# Binder design against an MmcQ/YjbR family protein

The binder covers a patch of strands and loops on its target, an MmcQ/YjbR family DNA-binding protein from Microbacteriaceae. The strands present nonpolar side chains and lysines, one loop offers a phenylalanine, and another carries a largely polar run that includes histidine, asparagine and lysine. All structures and binding outcomes here come from computation, not from experiment.

Target sequence: MDDGVVERFLEGLAGAGAGFPFGEGTRVWKVGGKVFALETERFGRPVVSVKALPENVVHVVAGVDGIAPGYHLNKKHWVTVDAGGIVEPGLVLELIEESHAIVVASLPRRLRLTLDGTATGSLNGDR

Starting minibinder, 83 residues: MSLANLIDIAIFMLKNDAEDGELPKDAVDRLEGMLRKAKAAPTQEAKEELYRAAKAYRDRELRGDDAEDFNAILDVLQEIVRR

This is the structural model for those sequences.
């Protein structure tokens, strides 16, 4: 998978923003103030850590080469995914999108409506 | 990875567990405060006190899967102690 594909995909997710709160080695992606993905390197390979439903964490870690329990993350809720070619590229992007959806679902309703593209002046009533 | 980055990762883990409903906010706030204090003054004594306090919290307040999940945080705190 091309180096820029994952980052462009992340940039395209509703409300997604990135920063480096731990220094230059880890890029942290947030939506609504909550983290949904971390990009870093392990053993010279790009990895992305993402949130997943606990049942899916167990399933993909057991079933997919290149997916491990979350590195320095709660292993019940997070996986670390090889993004350098070991994991099928479509699956990498799917896991990122699912993480974004999980985190968005946890946001206050007002923020969720904004991210769905339904935010209008009518929500606040004073236009 | 620097000691400051390990401390920031531990704070991140605590806050994400609170967001997932796995830890009460007051416990997270207390442990975060201790982490920030150790970041500002990272003596060996401060690091070991932080680890002991977090382990005591787990042993006293957490059960089953919640206690096991908290072990990920304790593992990072042990790395902090070793630095």
């Amino acid at each position: 998978m091309d180096d820029g594909v994952v980052e462009r995909f992340l940039e395209g997710l509703a409300g997604a923003g990135a920063g480096f709160p731990f220094g230059e080695g880890t890029r942290v992606w947030k939506v609504g103030g909550k983290v949904f993905a971390l990009e870093t390197e392990r053993f010279g390979r790009p990895v992305v850590s993402v949130k997943a439903l606990p049942e899916n964490v167990v399933h993909v870690v057991a079933g997919v080469d290149g997916i491990a329990p979350g590195y320095h993350l709660n292993k019940k809720h997070w996986v670390t995914v090889d993004a350098g070619g070991i994991v099928e590229p479509g699956l990498v992007l799917e896991l990122i999108e699912e993480s974004h959806a999980i985190v968005v679902a946890s946001l206050p309703r007002r923020l969720r409506l904004t991210l769905d593209g339904t935010a209008t002046g009518s929500l606040n009533g004073d236009r | 990875m620097s000691l400051a980055n390990l401390i920031d990762i531990a704070i991140f883990m605590l806050k994400n567990d609170a967001e997932d409903g796995e830890l009460p906010k007051d416990a997270v706030d207390r442990l975060e405060g201790m982490l920030r204090k150790a970041k500002a003054a990272p003596t060996q004594e401060a690091k070991e006190e932080l680890y002991r306090a977090a382990k005591a919290y787990r042993d006293r307040e957490l059960r089953g899967d919640d206690a096991e999940d908290f072990n990920a945080i304790l593992d990072v705190l042990q790395e902090i102690v070793r630095r």

At the start, the binder's helix 1 makes most of the contacts, joined by the loop after it and by D69 in helix 4. Each mutant is made from, and compared with, the best design so far, called the template.

## 1. E19W

Is the target predicted to be bound less tightly after E19W? Yes, less tightly. In helix 1, the binder's E19 rests against the target's K34, an acid beside a base. Tryptophan removes the charge and adds a bulky ring. Either could be responsible, but the mutant cannot be placed reliably on the target, so its contacts are unknown. E19 stays.

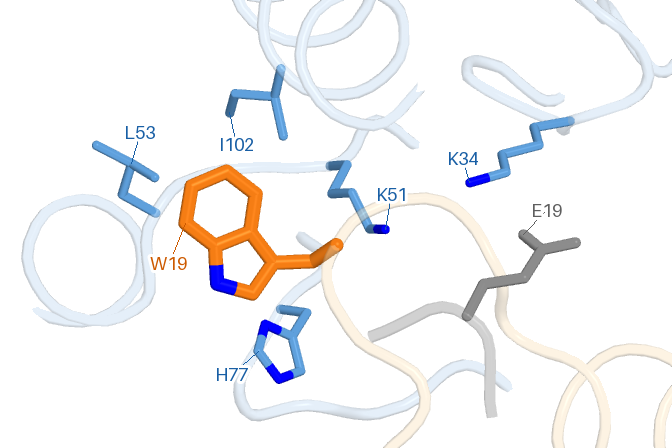
E19W laid onto the template's pose, with the old side chain gray, the new one orange, and target residues including K34, K51 and H77 blue. Here and below, any dashes link polar atoms that lie close in one sampled model; some don't hold up in repeat predictions, and the text doesn't count them.

## 2. D8G

How does predicted binding fare with D8G? It is essentially unchanged. D8, in helix 1, leans on the target's F22, whereas glycine hardly reaches that ring. The aspartate's contact therefore seems to contribute little. With nothing gained, the template keeps D8.

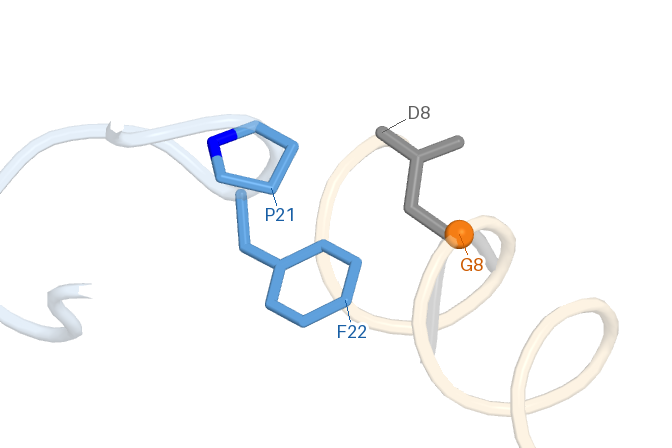
D8G beside the target's P21 and F22.

## 3. E19R

Is predicted binding lower or higher after E19R? Lower. The replacement puts a positive charge where glutamate lay against the target's K34. No dependable pose emerges, so repulsion is only an inference. Still, both tryptophan and arginine lose ground here, which suggests that the acid suits this neighborhood. E19 is retained.

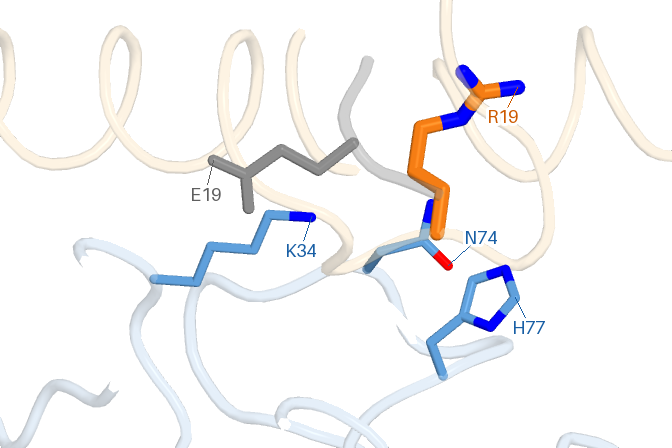
E19R overlaid on the template's pose, with the target's K34, N74 and H77.

## 4. D17Q

Does D17Q improve modelled binding? No, it makes it worse. D17, in helix 1, sits against the target's N74 and hydrogen-bonds to it. Glutamine can also form hydrogen bonds, but it is longer and uncharged. The mutant's placement is too uncertain to show which difference matters, and it is set aside.

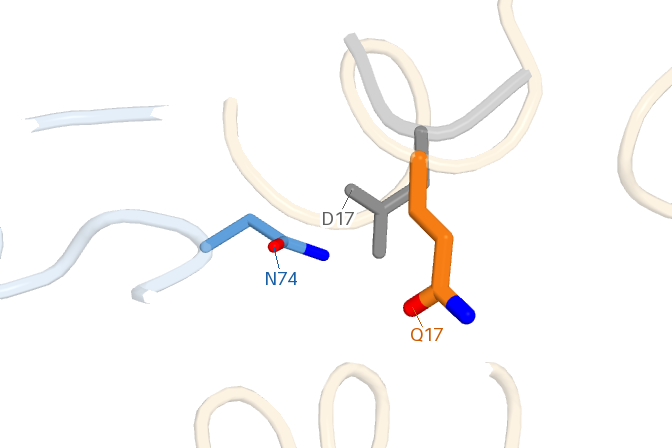
D17Q laid onto the template's pose beside the target's N74.

## 5. F12R

What does F12R do to predicted binding? It impairs it. From helix 1, F12 nestles among the target's F22, V35, L38 and L73, all nonpolar. The mutant has no trustworthy pose, but a charged arginine would probably be costly to bury among side chains that cannot replace the water around it. F12 stays.

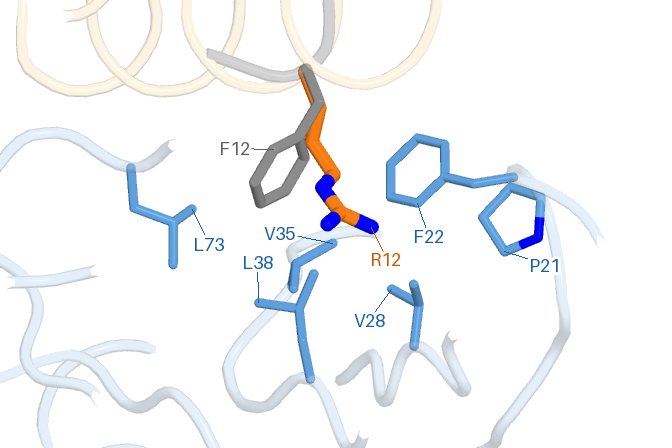
F12R overlaid on the template's pose, with target residues including F22, V35, L38 and L73.

## 6. N5L

Is the N5L mutant expected to bind worse than the template? No, they are comparable. N5, early in helix 1, hydrogen-bonds to the backbone of the target's F22. Leucine gives up that bond and lies against F22 instead, so a nonpolar contact may offset the lost polar one. The starting design remains the template.

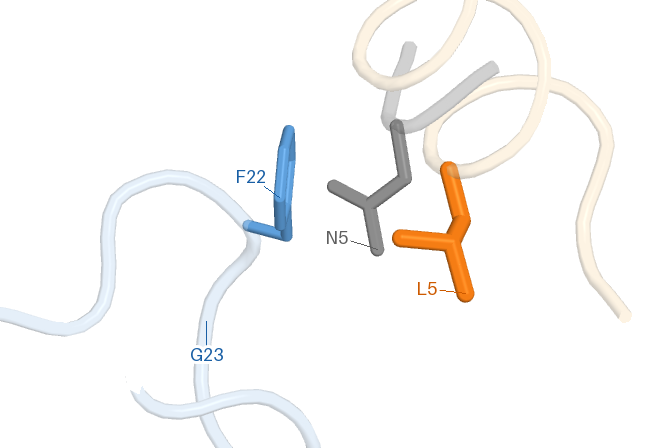
N5L next to the target's F22 and G23.

## 7. F12Y

Is the target expected to be held less tightly after F12Y? Yes, less tightly. Tyrosine adds only a hydroxyl to the ring that sits among the target's F22, V35, L38 and L73. That group may lack room or a hydrogen-bond partner, although there is no reliable pose to confirm either idea. The template keeps phenylalanine.

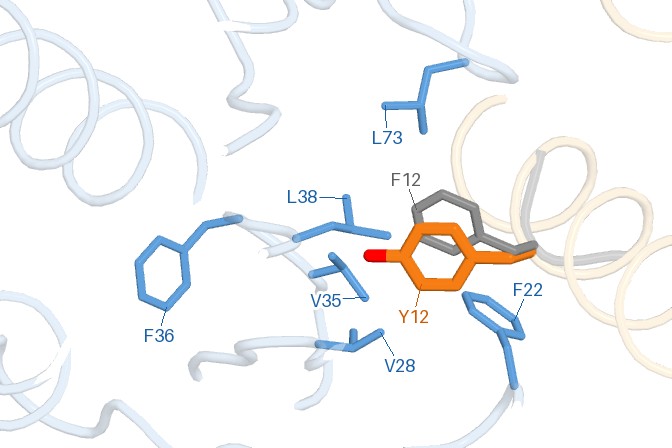
F12Y laid onto the template's pose, with target residues including F22, V28, V35, L38 and L73.

## 8. E22V

What is the predicted binding outcome of E22V? Greatly improved binding. In the loop after helix 1, the binder's E22 forms a salt bridge with the target's K76, and both touches and hydrogen-bonds to its H77. Valine trades all of this for contact with the target's N74.

Nearby, the binder's D20 gains a hydrogen bond to the target's N74 and a backbone hydrogen bond with its H77. The binder's D69 leaves the target's K76 and bonds to the backbone of K75, while D17 keeps its bond to N74 but no longer rests on it. A smaller side chain plausibly lets its neighbors settle against the target loop, which can outweigh a salt bridge. E22V is carried forward.

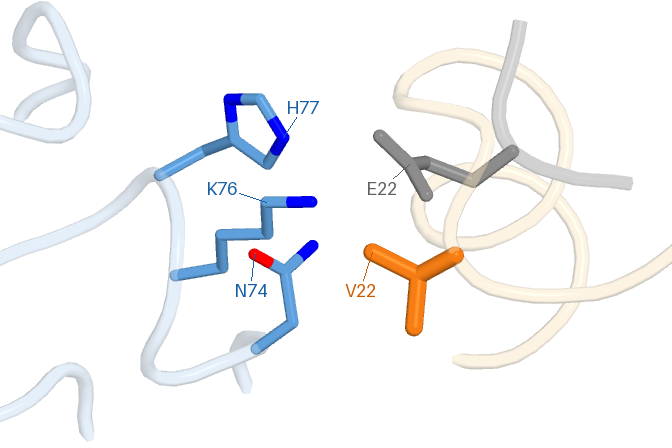
E22V with the target's N74, K76 and H77.

## 9. D17R

Is computed binding lower or higher after D17R? Higher. Where D17 hydrogen-bonds to the target's N74, arginine lies along N74 and bonds to the backbone of H72 and L73. Its length and its hydrogen-bond donors seem suited to reaching that loop.

The binder's N16 also shifts, leaving the target's W78 to touch L73 and bond to both the backbone and side chain of N74. Contacts of the binder's F12 and D69 with the target's V35 and K75, respectively, are lost. The template becomes D17R/E22V.

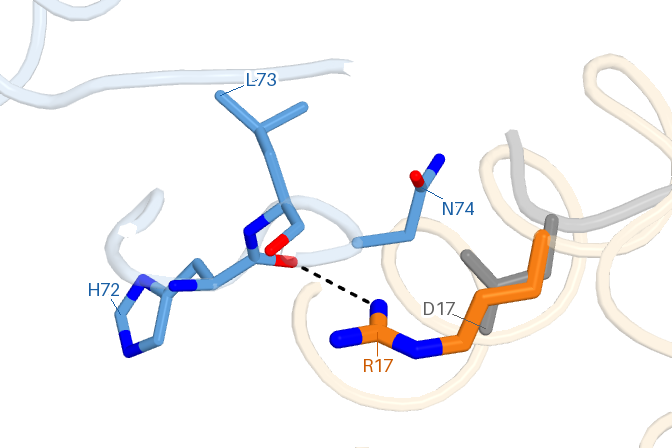
D17R alongside the target's H72, L73 and N74.

## 10. N16L

Does N16L improve predicted binding? No, it makes it far worse. In helix 1, N16 touches the target's L73 and hydrogen-bonds to N74, whereas leucine lies against the target's V35 and W78. The binder's N5, L-shaped contacts aside, also changes: see the helix as a whole. N5, I9 and F12 lose their packing against the target's F22, H72 and L73, respectively, although F12 regains V35 and the binder's D69 bonds to N74. A nonpolar side chain here may draw the helix out of its seat. N16 stays.

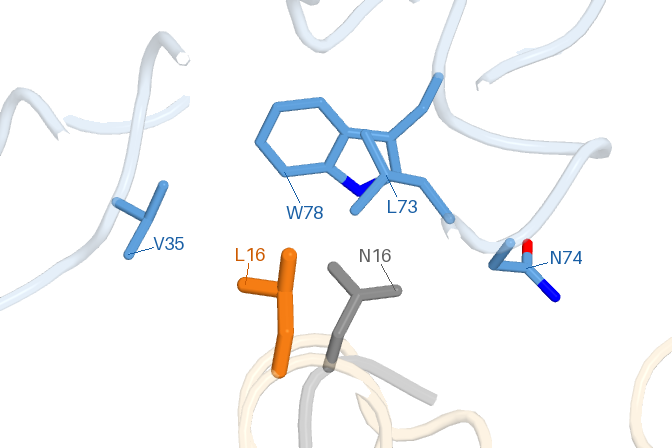
N16L among the target's V35, L73, N74 and W78.

## 11. R17Y

What does R17Y do to modelled binding? It leaves it about the same. Tyrosine still lies against the target's N74 but lacks arginine's bonds to the backbone of H72 and L73. The binder's D69 picks up contact with the target's K75. Those backbone bonds thus appear dispensable, and covering N74 with a large side chain may be what matters. The template keeps R17.

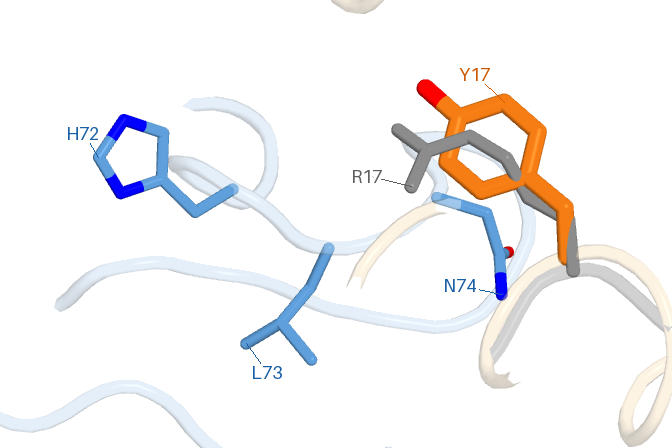
R17Y beside the target's H72, L73 and N74.

## 12. E79R

Is the E79R mutant predicted to bind worse than the template? No, the two are comparable. Position 79, in helix 4, makes no lasting contact with the target as either residue, which probably explains why reversing its charge matters so little. The binder's F12 regains contact with the target's V35 without evident benefit. The replacement is not kept.

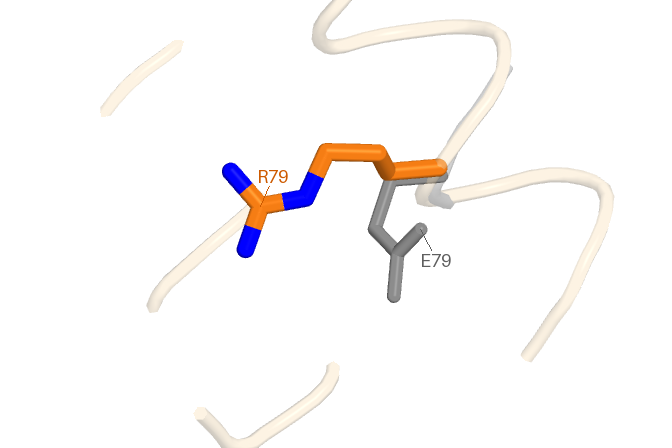
E79R, with no target residue near enough to be drawn.

## 13. N16Q

Is the target predicted to be bound less tightly after N16Q? No, about equally tightly. Glutamine loses the hydrogen bonds to the target's N74, but keeps contact with L73 and adds W78. The binder's N5 and D20 stop resting on the target's F22 and H77, respectively.

Since leucine loses the same bonds and fares far worse, their loss alone cannot explain its result. Keeping a polar amide, or the contact with L73, may count for more. N16 remains in the template.

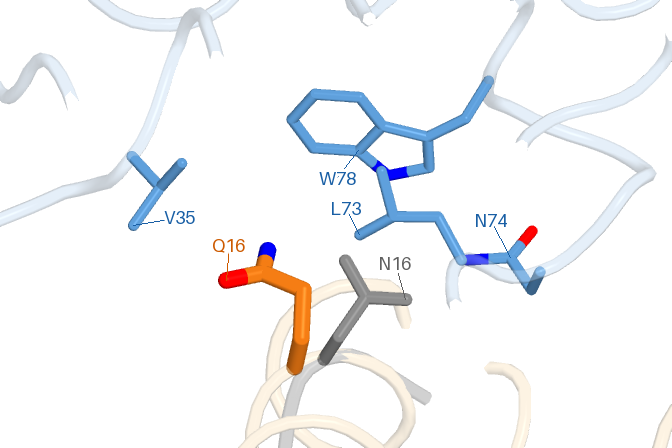
N16Q with the target's V35, L73, N74 and W78.

## 14. F12D

How does computed binding fare with F12D? It is severely impaired. In this template, F12 touches the target's F22, L38 and L73. Aspartate removes the ring and brings a charge to that nonpolar patch, probably a double penalty, though no convincing pose is found for the mutant. F12 stays.

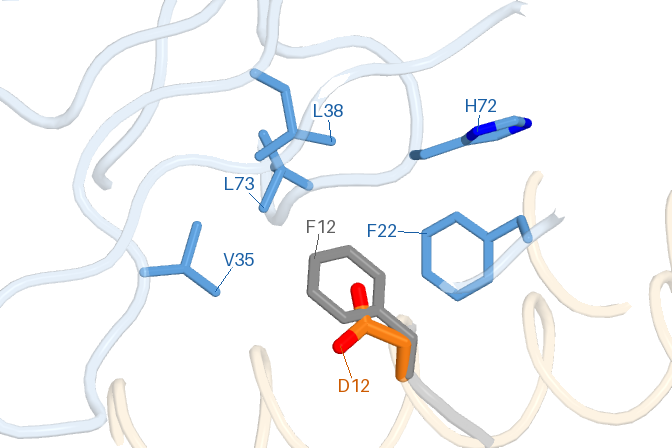
F12D overlaid on the template's pose, with the target's F22, V35, L38, H72 and L73.

## 15. I9L

Is predicted binding lower or higher after I9L? Higher. At this helix 1 position, both residues touch the target's F22 and H72, so the direct contacts do not explain the gain. The binder's F12 recovers the target's V35, but it also does so in the neutral E79R mutant. Leucine branches farther from the backbone and generally favors helices, so it may simply fit better. The template becomes I9L/D17R/E22V.

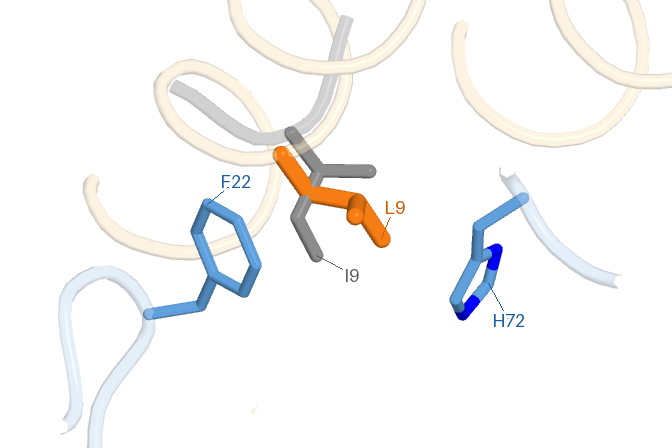
I9L next to the target's F22 and H72.

## 16. F12A

Does F12A improve computed binding? No, it makes it worse. Of the ring's target partners, F22, V35, L38 and L73, alanine reaches only F22. A new contact between the binder's R17 and the target's L73 does not make up the difference. Because alanine adds neither charge nor polarity, the result suggests that filling this space matters in itself. F12 is retained.

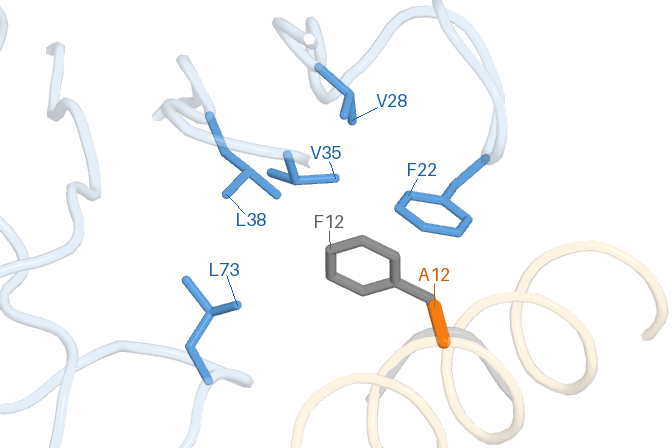
F12A among the target's F22, V28, V35, L38 and L73.

## 17. N16Q

What does N16Q do to predicted binding now that the template carries L9? It leaves it essentially unchanged. Glutamine again touches the target's L73 and W78 without bonding to N74. The binder's R17 gains contact with L73, while its N5 loses the bond to the target's F22 backbone and its D20 no longer rests on H77. Either amide seems acceptable in both backgrounds, and the template keeps N16.

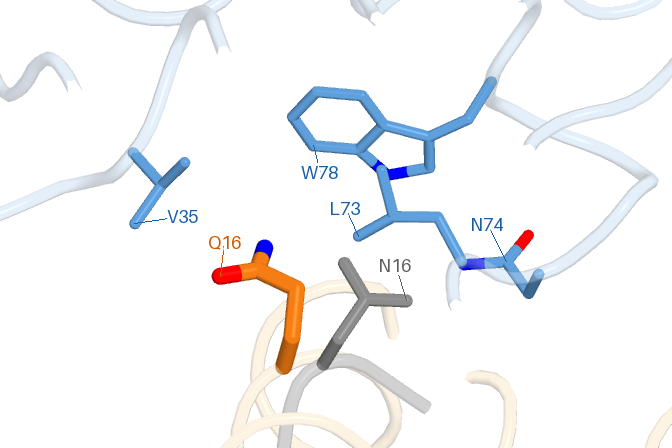
N16Q beside the target's V35, L73, N74 and W78.

## 18. V22I

Is the V22I mutant expected to bind worse than the template? No, they are much alike. In the binder's loop, isoleucine keeps valine's contact with the target's N74 and extends to K76, while the binder's R17 adds contact with L73. The extra surface brings no clear gain, suggesting that either branched nonpolar residue serves. V22 stays.

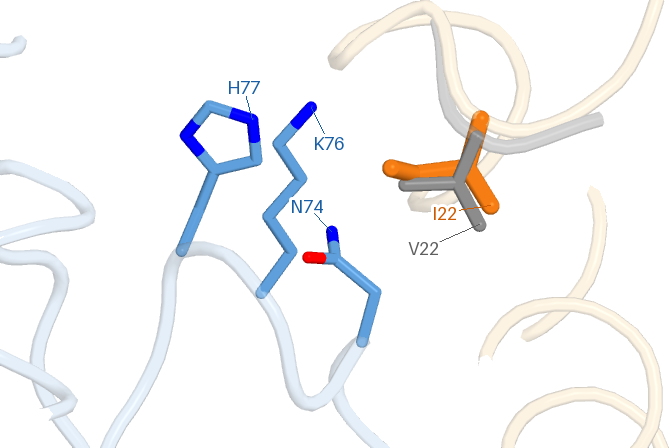
V22I with the target's N74, K76 and H77.

## 19. N5Y

Is the target predicted to be held less tightly after N5Y? Yes, far less tightly. Tyrosine keeps N5's contact with the target's F22 but loses the backbone hydrogen bond. Leucine lost that bond harmlessly in the starting design, so bulk is the likelier cause.

Farther along the helix, N16 loses its contact with the target's L73 and its bonds to N74. The binder's F12, R17 and E19 gain contacts with the target's V28, L73 and V35 backbone, respectively, as though the large ring has shifted the helix. The replacement is not kept.

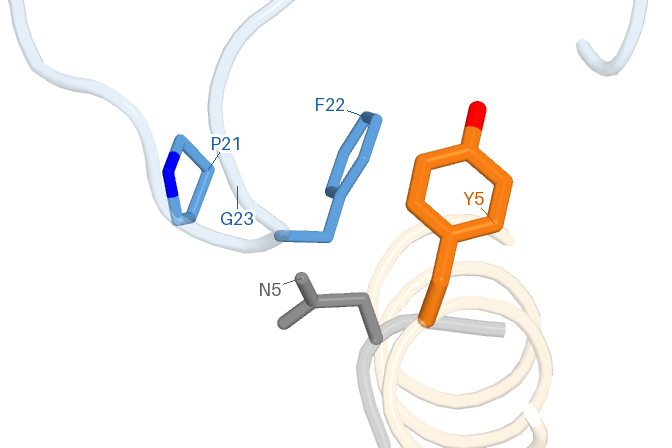
N5Y beside the target's P21, F22 and G23.

## What this target wants from a binder

The best design is I9L/D17R/E22V, which is predicted to bind far better than the start and has a confidently modelled interface.

Final sequence: MSLANLIDLAIFMLKNRAEDGVLPKDAVDRLEGMLRKAKAAPTQEAKEELYRAAKAYRDRELRGDDAEDFNAILDVLQEIVRR

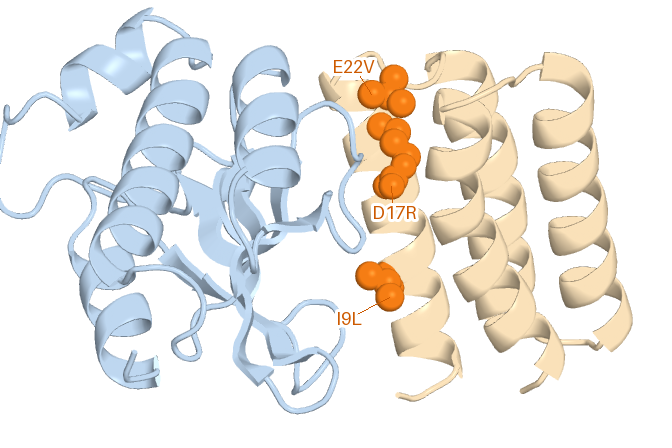
The final complex, with the target pale blue, the binder pale orange, and the side chains of I9L/D17R/E22V as orange spheres.

The predictions favor a helix with a nonpolar center. Phenylalanine at binder position 12 fills the patch formed by the target's F22, V35, L38 and L73. Leucine is preferred to isoleucine at position 9, against the target's F22 and H72. The binder's M13 also touches H72, but is not varied.

Around the target's N74, the predictions favor an amide at binder position 16, a large side chain such as arginine or tyrosine at 17, and valine or isoleucine at 22. Acidic binder residues complete the interface. D20 forms a salt bridge with the target's K51 and hydrogen-bonds to N74 and W78, and D69 bonds to the backbone of K75, though neither is tested by replacement. Glutamate is the best residue tried at position 19.

The predictions argue against a charged, hydroxyl-bearing or small side chain at binder position 12, and against leucine at 16, aspartate or glutamine at 17, tryptophan or arginine at 19, and glutamate at 22. Position 5 accepts asparagine or leucine but not tyrosine, while positions 8 and 79 appear indifferent to the replacements tried.